Scientist: How does a binder cover a greasy tryptophan and leucine when acidic side chains lie all around them? That is the problem at this site on a DUF4174 domain-containing protein from Rhodobacterales.

The target sequence is: MKHVLSLVFTSFIATMSMAQAAVEGADDPIILSDEVVDLDDFLWSKRPVLIFADSPNDPRFIEQMGYITERLSVLEERDVVVITDTDPGQQRDLRRKLRPRGFTLVLVGKDGVIYLRKPVPWQVREITRTIDKLPVRQQELRDRRPGGS

The starting design, a 93-residue minibinder, is: SPITLIEFLGLAHKRFVALARSLGEEEEERFRERLRRLMIRVARKPRVTEEDVAEVVRLLKEIYSEAEPAEGEEEAFRRFLEAGRELARRLAQ

Colleague: Every structure and outcome here is predicted by computation, and none is measured. The binder starts with two helices against the target's Trp44. Its first helix also reaches the target's helical stretch around Gln139, while its second forms salt bridges with the target's Asp40 and Asp111.

Scientist: The first step puts asparagine in place of the binder's His13, which rests against the target's Leu43 and Trp44. What happens?

Colleague: The design is far superior by the score and becomes the best design so far. Asn13 keeps the Trp44 contact, and the binder's Ile6, Ile40 and Lys45 gain contacts with the target's Trp44, Asp111 and Arg142, respectively. The smaller side chain may let both helices settle closer.

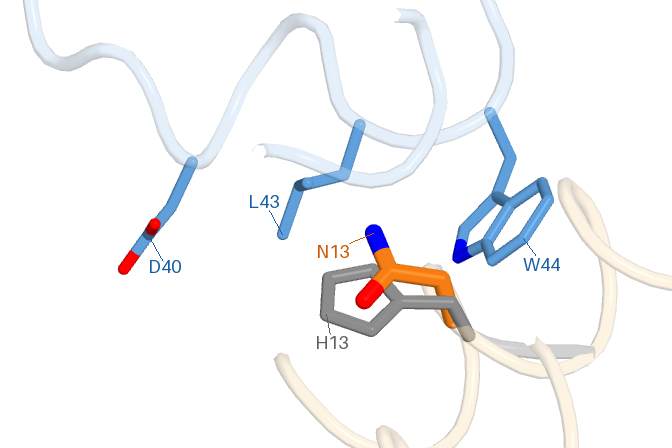
Asparagine in place of His13 near the target's Asp40, Leu43 and Trp44, with the old side chain gray, the new one orange and target residues blue. Each close-up shows one of several predicted models, with close polar atoms joined by dashes; the text follows the consensus of the predictions, so the two can differ.

Scientist: Building on that, take histidine in place of Thr4 and lysine in place of Met39. The old residues touch the target's Asp143 and Trp44, respectively.

Colleague: That pair is far inferior by the score, and no reliable pose emerges. Burying a charge against tryptophan could be costly, but the two edits cannot be separated.

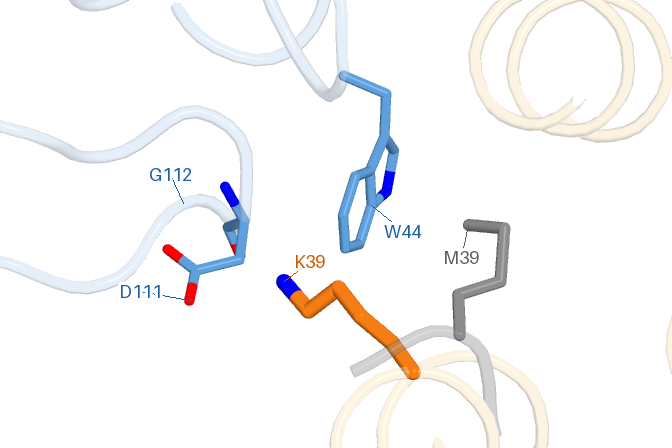
Lysine in place of Met39, laid onto the earlier pose, with the target's Trp44, Asp111 and Gly112.

Scientist: What about tyrosine in place of Arg36, which now only grazes the target's Val113?

Colleague: By the score, it is inferior. Tyr36 lies against the target's Leu43 and the binder shifts. The ring may disturb the fit, or the positive charge may be missed near so many acids.

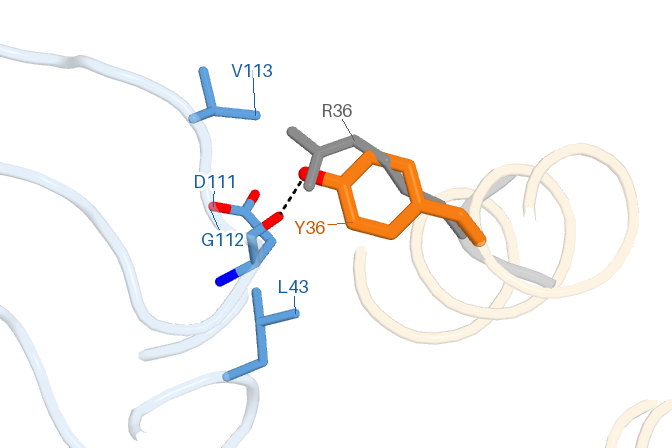
Tyrosine in place of Arg36, with the target's Leu43, Asp111, Gly112 and Val113.

Scientist: The binder's Arg32 forms a salt bridge with the target's Asp40. How does lysine in place of Arg32 fare?

Colleague: It is about level by the score, so arginine stays. Lysine makes the same bridge, suggesting that either positive group serves.

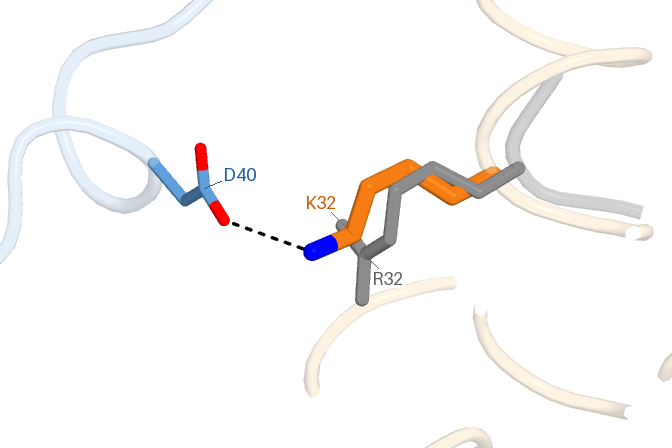
Lysine in place of Arg32 beside the target's Asp40.

Scientist: Next come alanine in place of Leu5 and arginine in place of Ile40. Leu5 touches the target's Gln139 and hydrogen-bonds through backbone with Asp143, while Ile40 touches the target's Trp44 and Asp111.

Colleague: The result is inferior by the score. Ala5 hardly reaches Asp143, and Arg40 finds no lasting partner. The binder moves, gaining polar contacts through Asn13 and Arg21, but its Arg44 loses the target's Asp111 and Tyr115. Lost packing may contribute, though neither edit is isolated.

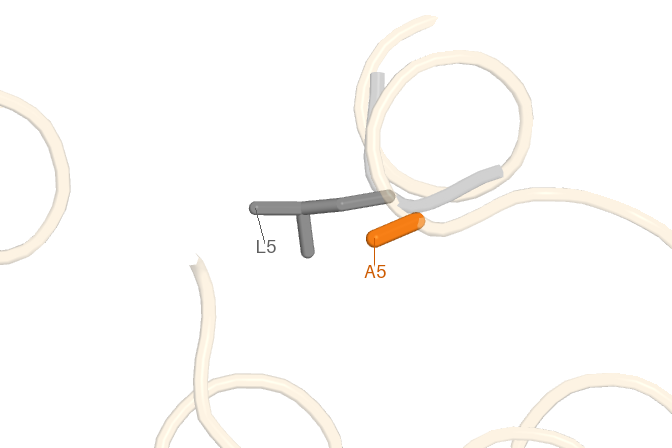
Alanine in place of Leu5, with the old binder laid onto the new pose and no target residue near enough to draw.

Scientist: Consider lysine in place of Arg44 with glycine in place of Lys45. The binder's Arg44 bridges to the target's Asp111, hydrogen-bonds to Tyr115 and lies against Pro135. Its Lys45 has a backbone hydrogen bond with the target's Arg142.

Colleague: This variant is far inferior by the score. The pose changes, and neither new residue holds a contact. Lysine lacks arginine's broad hydrogen-bonding head, and glycine may loosen the loop, so either could be responsible.

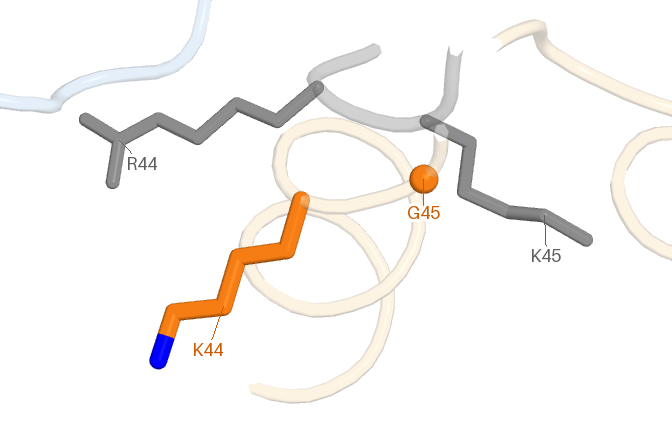
Lysine in place of Arg44 and glycine in place of Lys45, with the old binder laid onto the new pose and no target residue within drawing range.

Scientist: And proline in place of Asn13, with lysine in place of Ala43? Both old residues touch the target's Trp44.

Colleague: Far inferior by the score, with no dependable placement of the binder. Proline can break a helix, and lysine brings bulk and charge to a snug spot. Both are plausible causes.

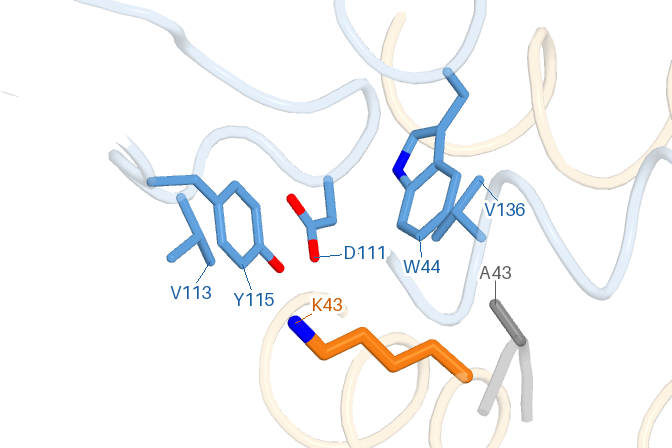
Lysine in place of Ala43, laid onto the earlier pose, with the target's Trp44, Asp111, Val113, Tyr115 and Val136.

Scientist: Try leucine in place of Met39, which also sits against the target's Trp44.

Colleague: Leucine is superior by the score and joins Asn13 in the best design so far. It still touches Trp44, while the binder's Ile6 loses that contact. The contacts don't explain the gain, although leucine's less flexible side chain may suit the ring.

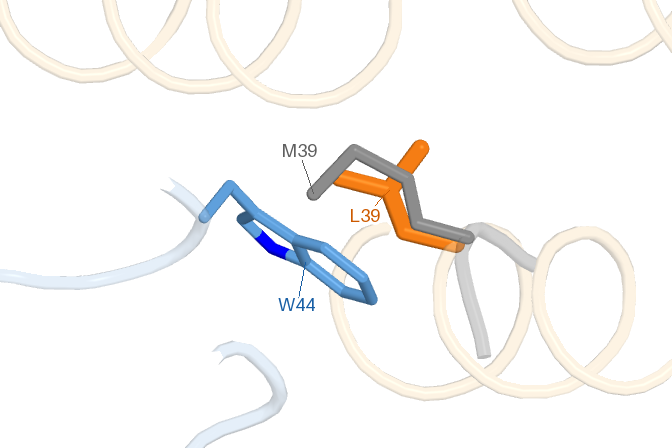
Leucine in place of Met39 beside the target's Trp44.

Scientist: Now arginine in place of Val17 and alanine in place of Ile40. Val17 has no lasting target contact, and Ile40 touches the target's Trp44 and Asp111.

Colleague: Together they are superior by the score, and both carry forward. Arg17 forms salt bridges with the target's Asp38 and Asp41 and rests on Asp40, while Ala40 just brushes Trp44.

The pose shifts. The binder's Asn13 trades Trp44 for hydrogen bonds to the target backbone at Asp40 and Leu43, and its Lys14 bonds to the target's Ser45. Its Arg44 lets go of the target's Tyr115 and Pro135. Charge pairing is an attractive explanation, but the smaller residue at 40 may matter too.

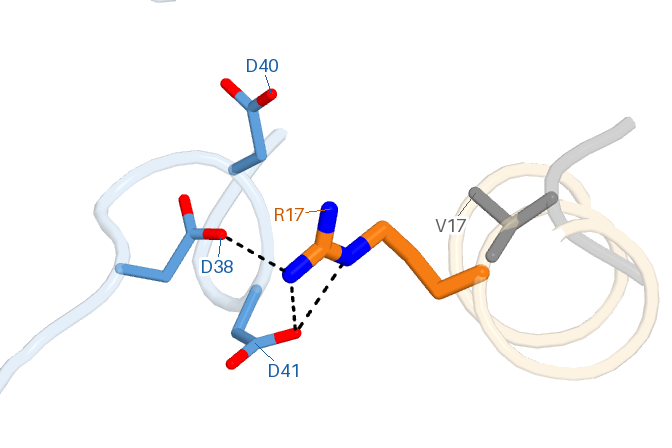
Arginine in place of Val17, with the target's Asp38, Asp40 and Asp41.

Scientist: From there, take glutamate in place of Leu9 and phenylalanine in place of Gly10. Leu9 lies on the target's Trp44, and Gly10 skims its Leu43, Trp44 and Ser45.

Colleague: The score rates that far inferior, and no convincing pose forms. Glutamate puts charge on a nonpolar contact, while phenylalanine probably needs more room than there is. Their shares are unknown.

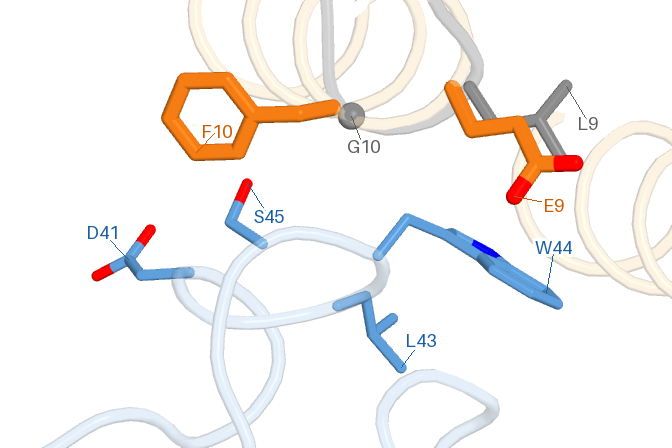
Glutamate in place of Leu9 and phenylalanine in place of Gly10, laid onto the earlier pose, with the target's Asp41, Leu43, Trp44 and Ser45.

Scientist: What about just aspartate in place of Leu9, at that same tryptophan contact?

Colleague: It too is far inferior by the score, again without a reliable pose. One edit suffices here, probably because a carboxylate must shed water to sit against the ring, with other acids nearby.

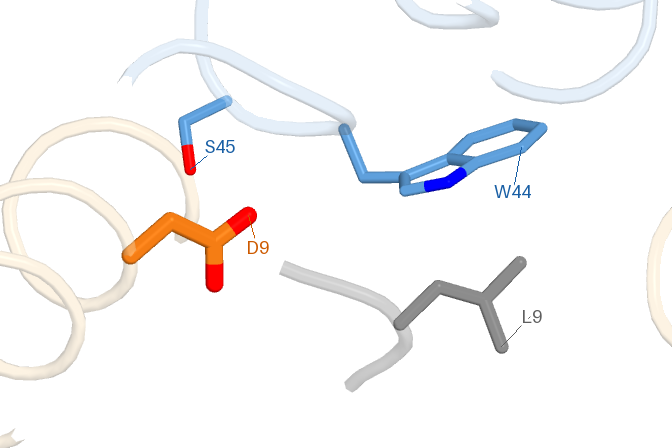
Aspartate in place of Leu9, laid onto the earlier pose, with the target's Trp44 and Ser45.

Scientist: And asparagine in place of Leu9, facing the target's Trp44?

Colleague: That is inferior by the score, though less severely. Asn9 still touches the ring, but the binder shifts. Its Arg44 regains the target's Tyr115 and Pro135, while its Asn13 and Lys14 lose their hydrogen bonds. The series suggests that polarity is costly here and negative charge costlier.

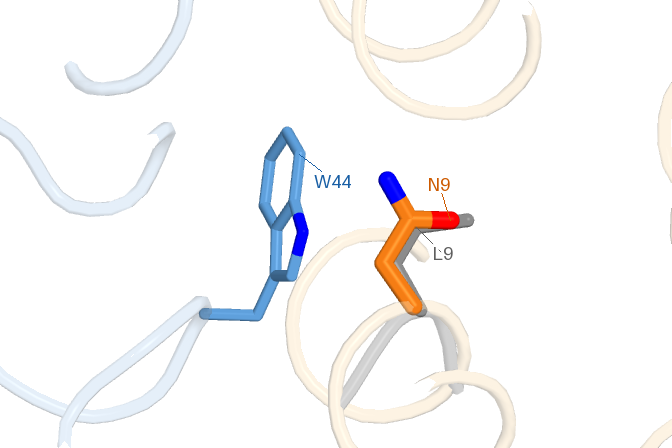
Asparagine in place of Leu9 near the target's Trp44, with the old binder laid onto the new pose.

Scientist: This step has aspartate in place of Leu5, which touches the target's Gln139, and methionine in place of Leu39, which touches its Trp44.

Colleague: The combination is inferior by the score. Met39 keeps the ring contact, and Asp5 hydrogen-bonds to Gln139 but sits near the target's Asp143. The binder moves and loses contacts, including the salt bridge from its Arg44. Repulsion may contribute, but methionine already trailed leucine at 39, so aspartate cannot take all the blame.

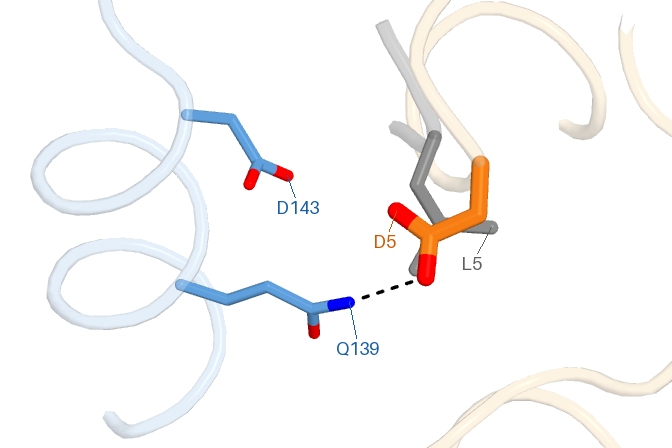
Aspartate in place of Leu5, with the target's Gln139 and Asp143.

Scientist: How about asparagine in place of Lys45, a binder loop residue now only brushing the target's Gln139?

Colleague: The score is essentially unchanged, and lysine stays. Asn45 makes the same faint contact, so this side chain seems to matter little. The hydrogen bond from the binder's Lys14 also disappears, without evident cost.

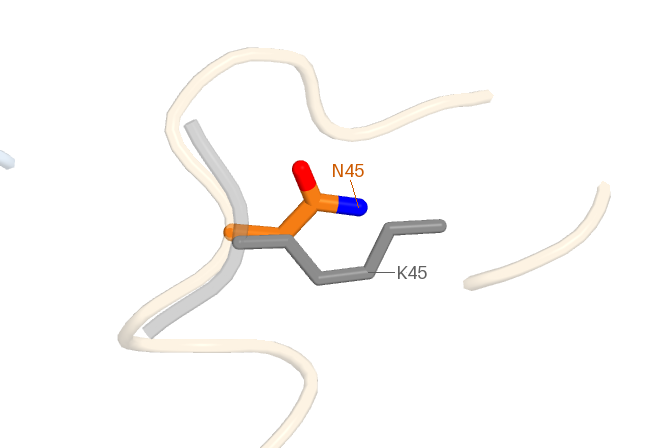
Asparagine in place of Lys45, with no target residue close enough to draw.

Scientist: Take valine in place of Gly10 and asparagine in place of Arg32. Gly10 skims the target's Leu43, Trp44 and Ser45, and Arg32 now only grazes its Asp40.

Colleague: By the score they are far inferior, and the binder has no trustworthy pose. Valine may crowd the target's loop, and asparagine removes a favorable charge. Neither effect is isolated.

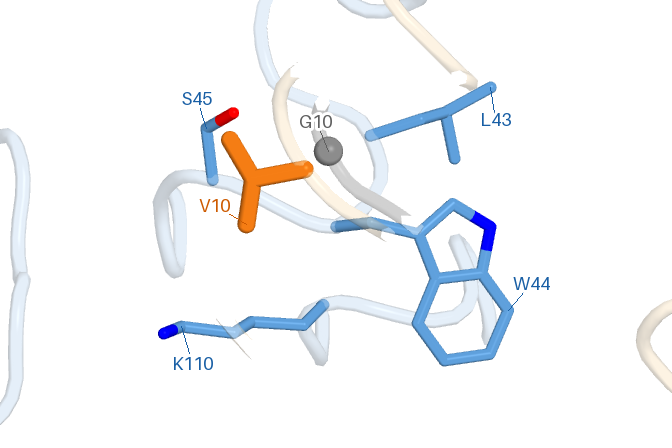
Valine in place of Gly10, laid onto the earlier pose, with the target's Leu43, Trp44, Ser45 and Lys110.

Scientist: What does glutamate in place of Arg32 do, at that light contact with the target's Asp40?

Colleague: It proves far inferior by the score. Glu32 puts a negative charge near Asp40, the pose shifts, and the binder's Asn13 and Lys14 lose their hydrogen bonds. Since lysine was tolerated earlier, the sign of the charge seems to matter even where contact is slight.

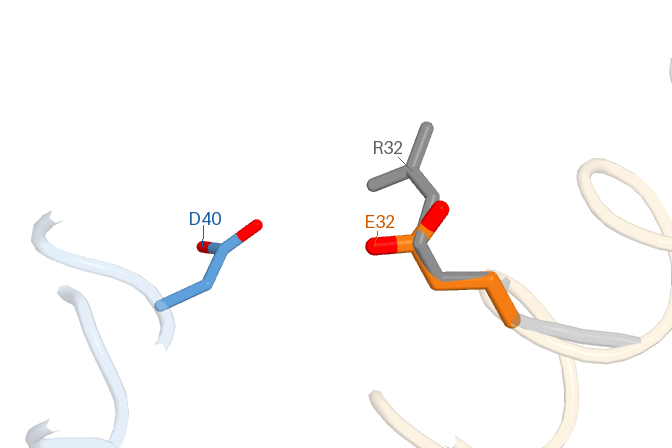
Glutamate in place of Arg32 near the target's Asp40, with the old binder laid onto the new pose.

Scientist: And phenylalanine in place of Lys14, which hydrogen-bonds to the target's Ser45?

Colleague: Phenylalanine is inferior by the score, and only skims the target's Asp41 and Ser45. That hydrogen bond vanished harmlessly before, so the lost charge or a ring poorly suited to polar neighbors is the likelier cause.

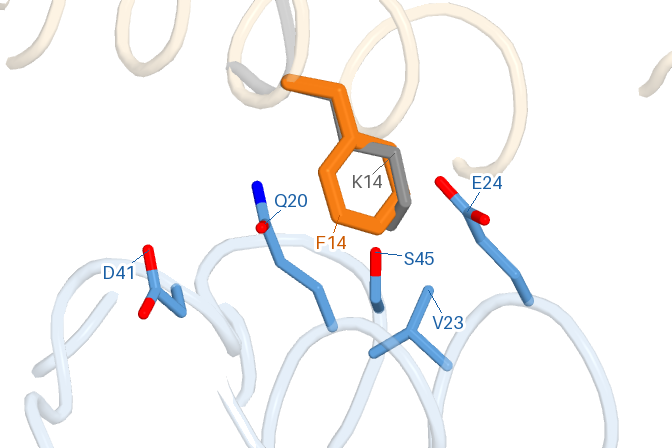
Phenylalanine in place of Lys14, with the old binder laid onto the new pose and target residues including Asp41 and Ser45.

Scientist: Which design comes out best overall?

Colleague: The one carrying Asn13, Arg17, Leu39 and Ala40. It is far superior to the start by the score, and its predicted interface is confident.

Its sequence is: SPITLIEFLGLANKRFRALARSLGEEEEERFRERLRRLLARVARKPRVTEEDVAEVVRLLKEIYSEAEPAEGEEEAFRRFLEAGRELARRLAQ

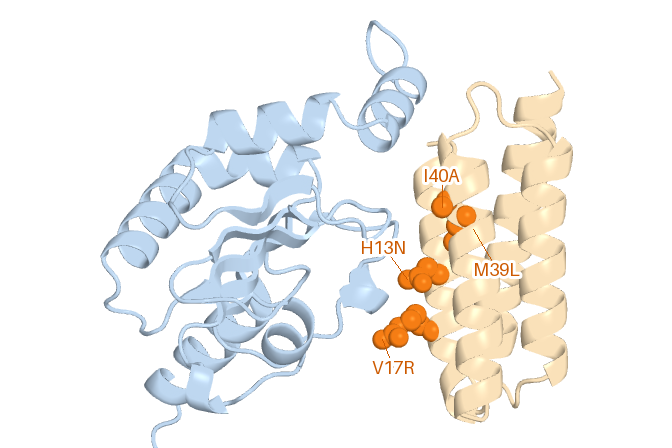
The whole final complex, with the target pale blue, the binder pale orange and side chains that differ from the start as orange spheres.

Scientist: So what does this target want from a binder?

Colleague: The predictions favor a nonpolar cradle for the target's Trp44, made from the binder's Leu9, Leu39 and Ala43. Beside it, the binder's Thr4, Leu5 and Ile6 cover the target helix from Val136 to Asp143, and a compact Asn13 hydrogen-bonds to the target's backbone.

Around that core they favor positive binder side chains: Arg17 for the target's Asp38 and Asp41, Arg44 for its Asp111, arginine or lysine at 32 near its Asp40, and Lys14 near its Ser45. They disfavor acids at binder positions 9 and 32, a polar amide at 9, and the aromatic rings tried at 14 and 36. Bulk at 10, lysine at 39 or 43 and proline at 13 also look risky, though that evidence comes only from paired edits.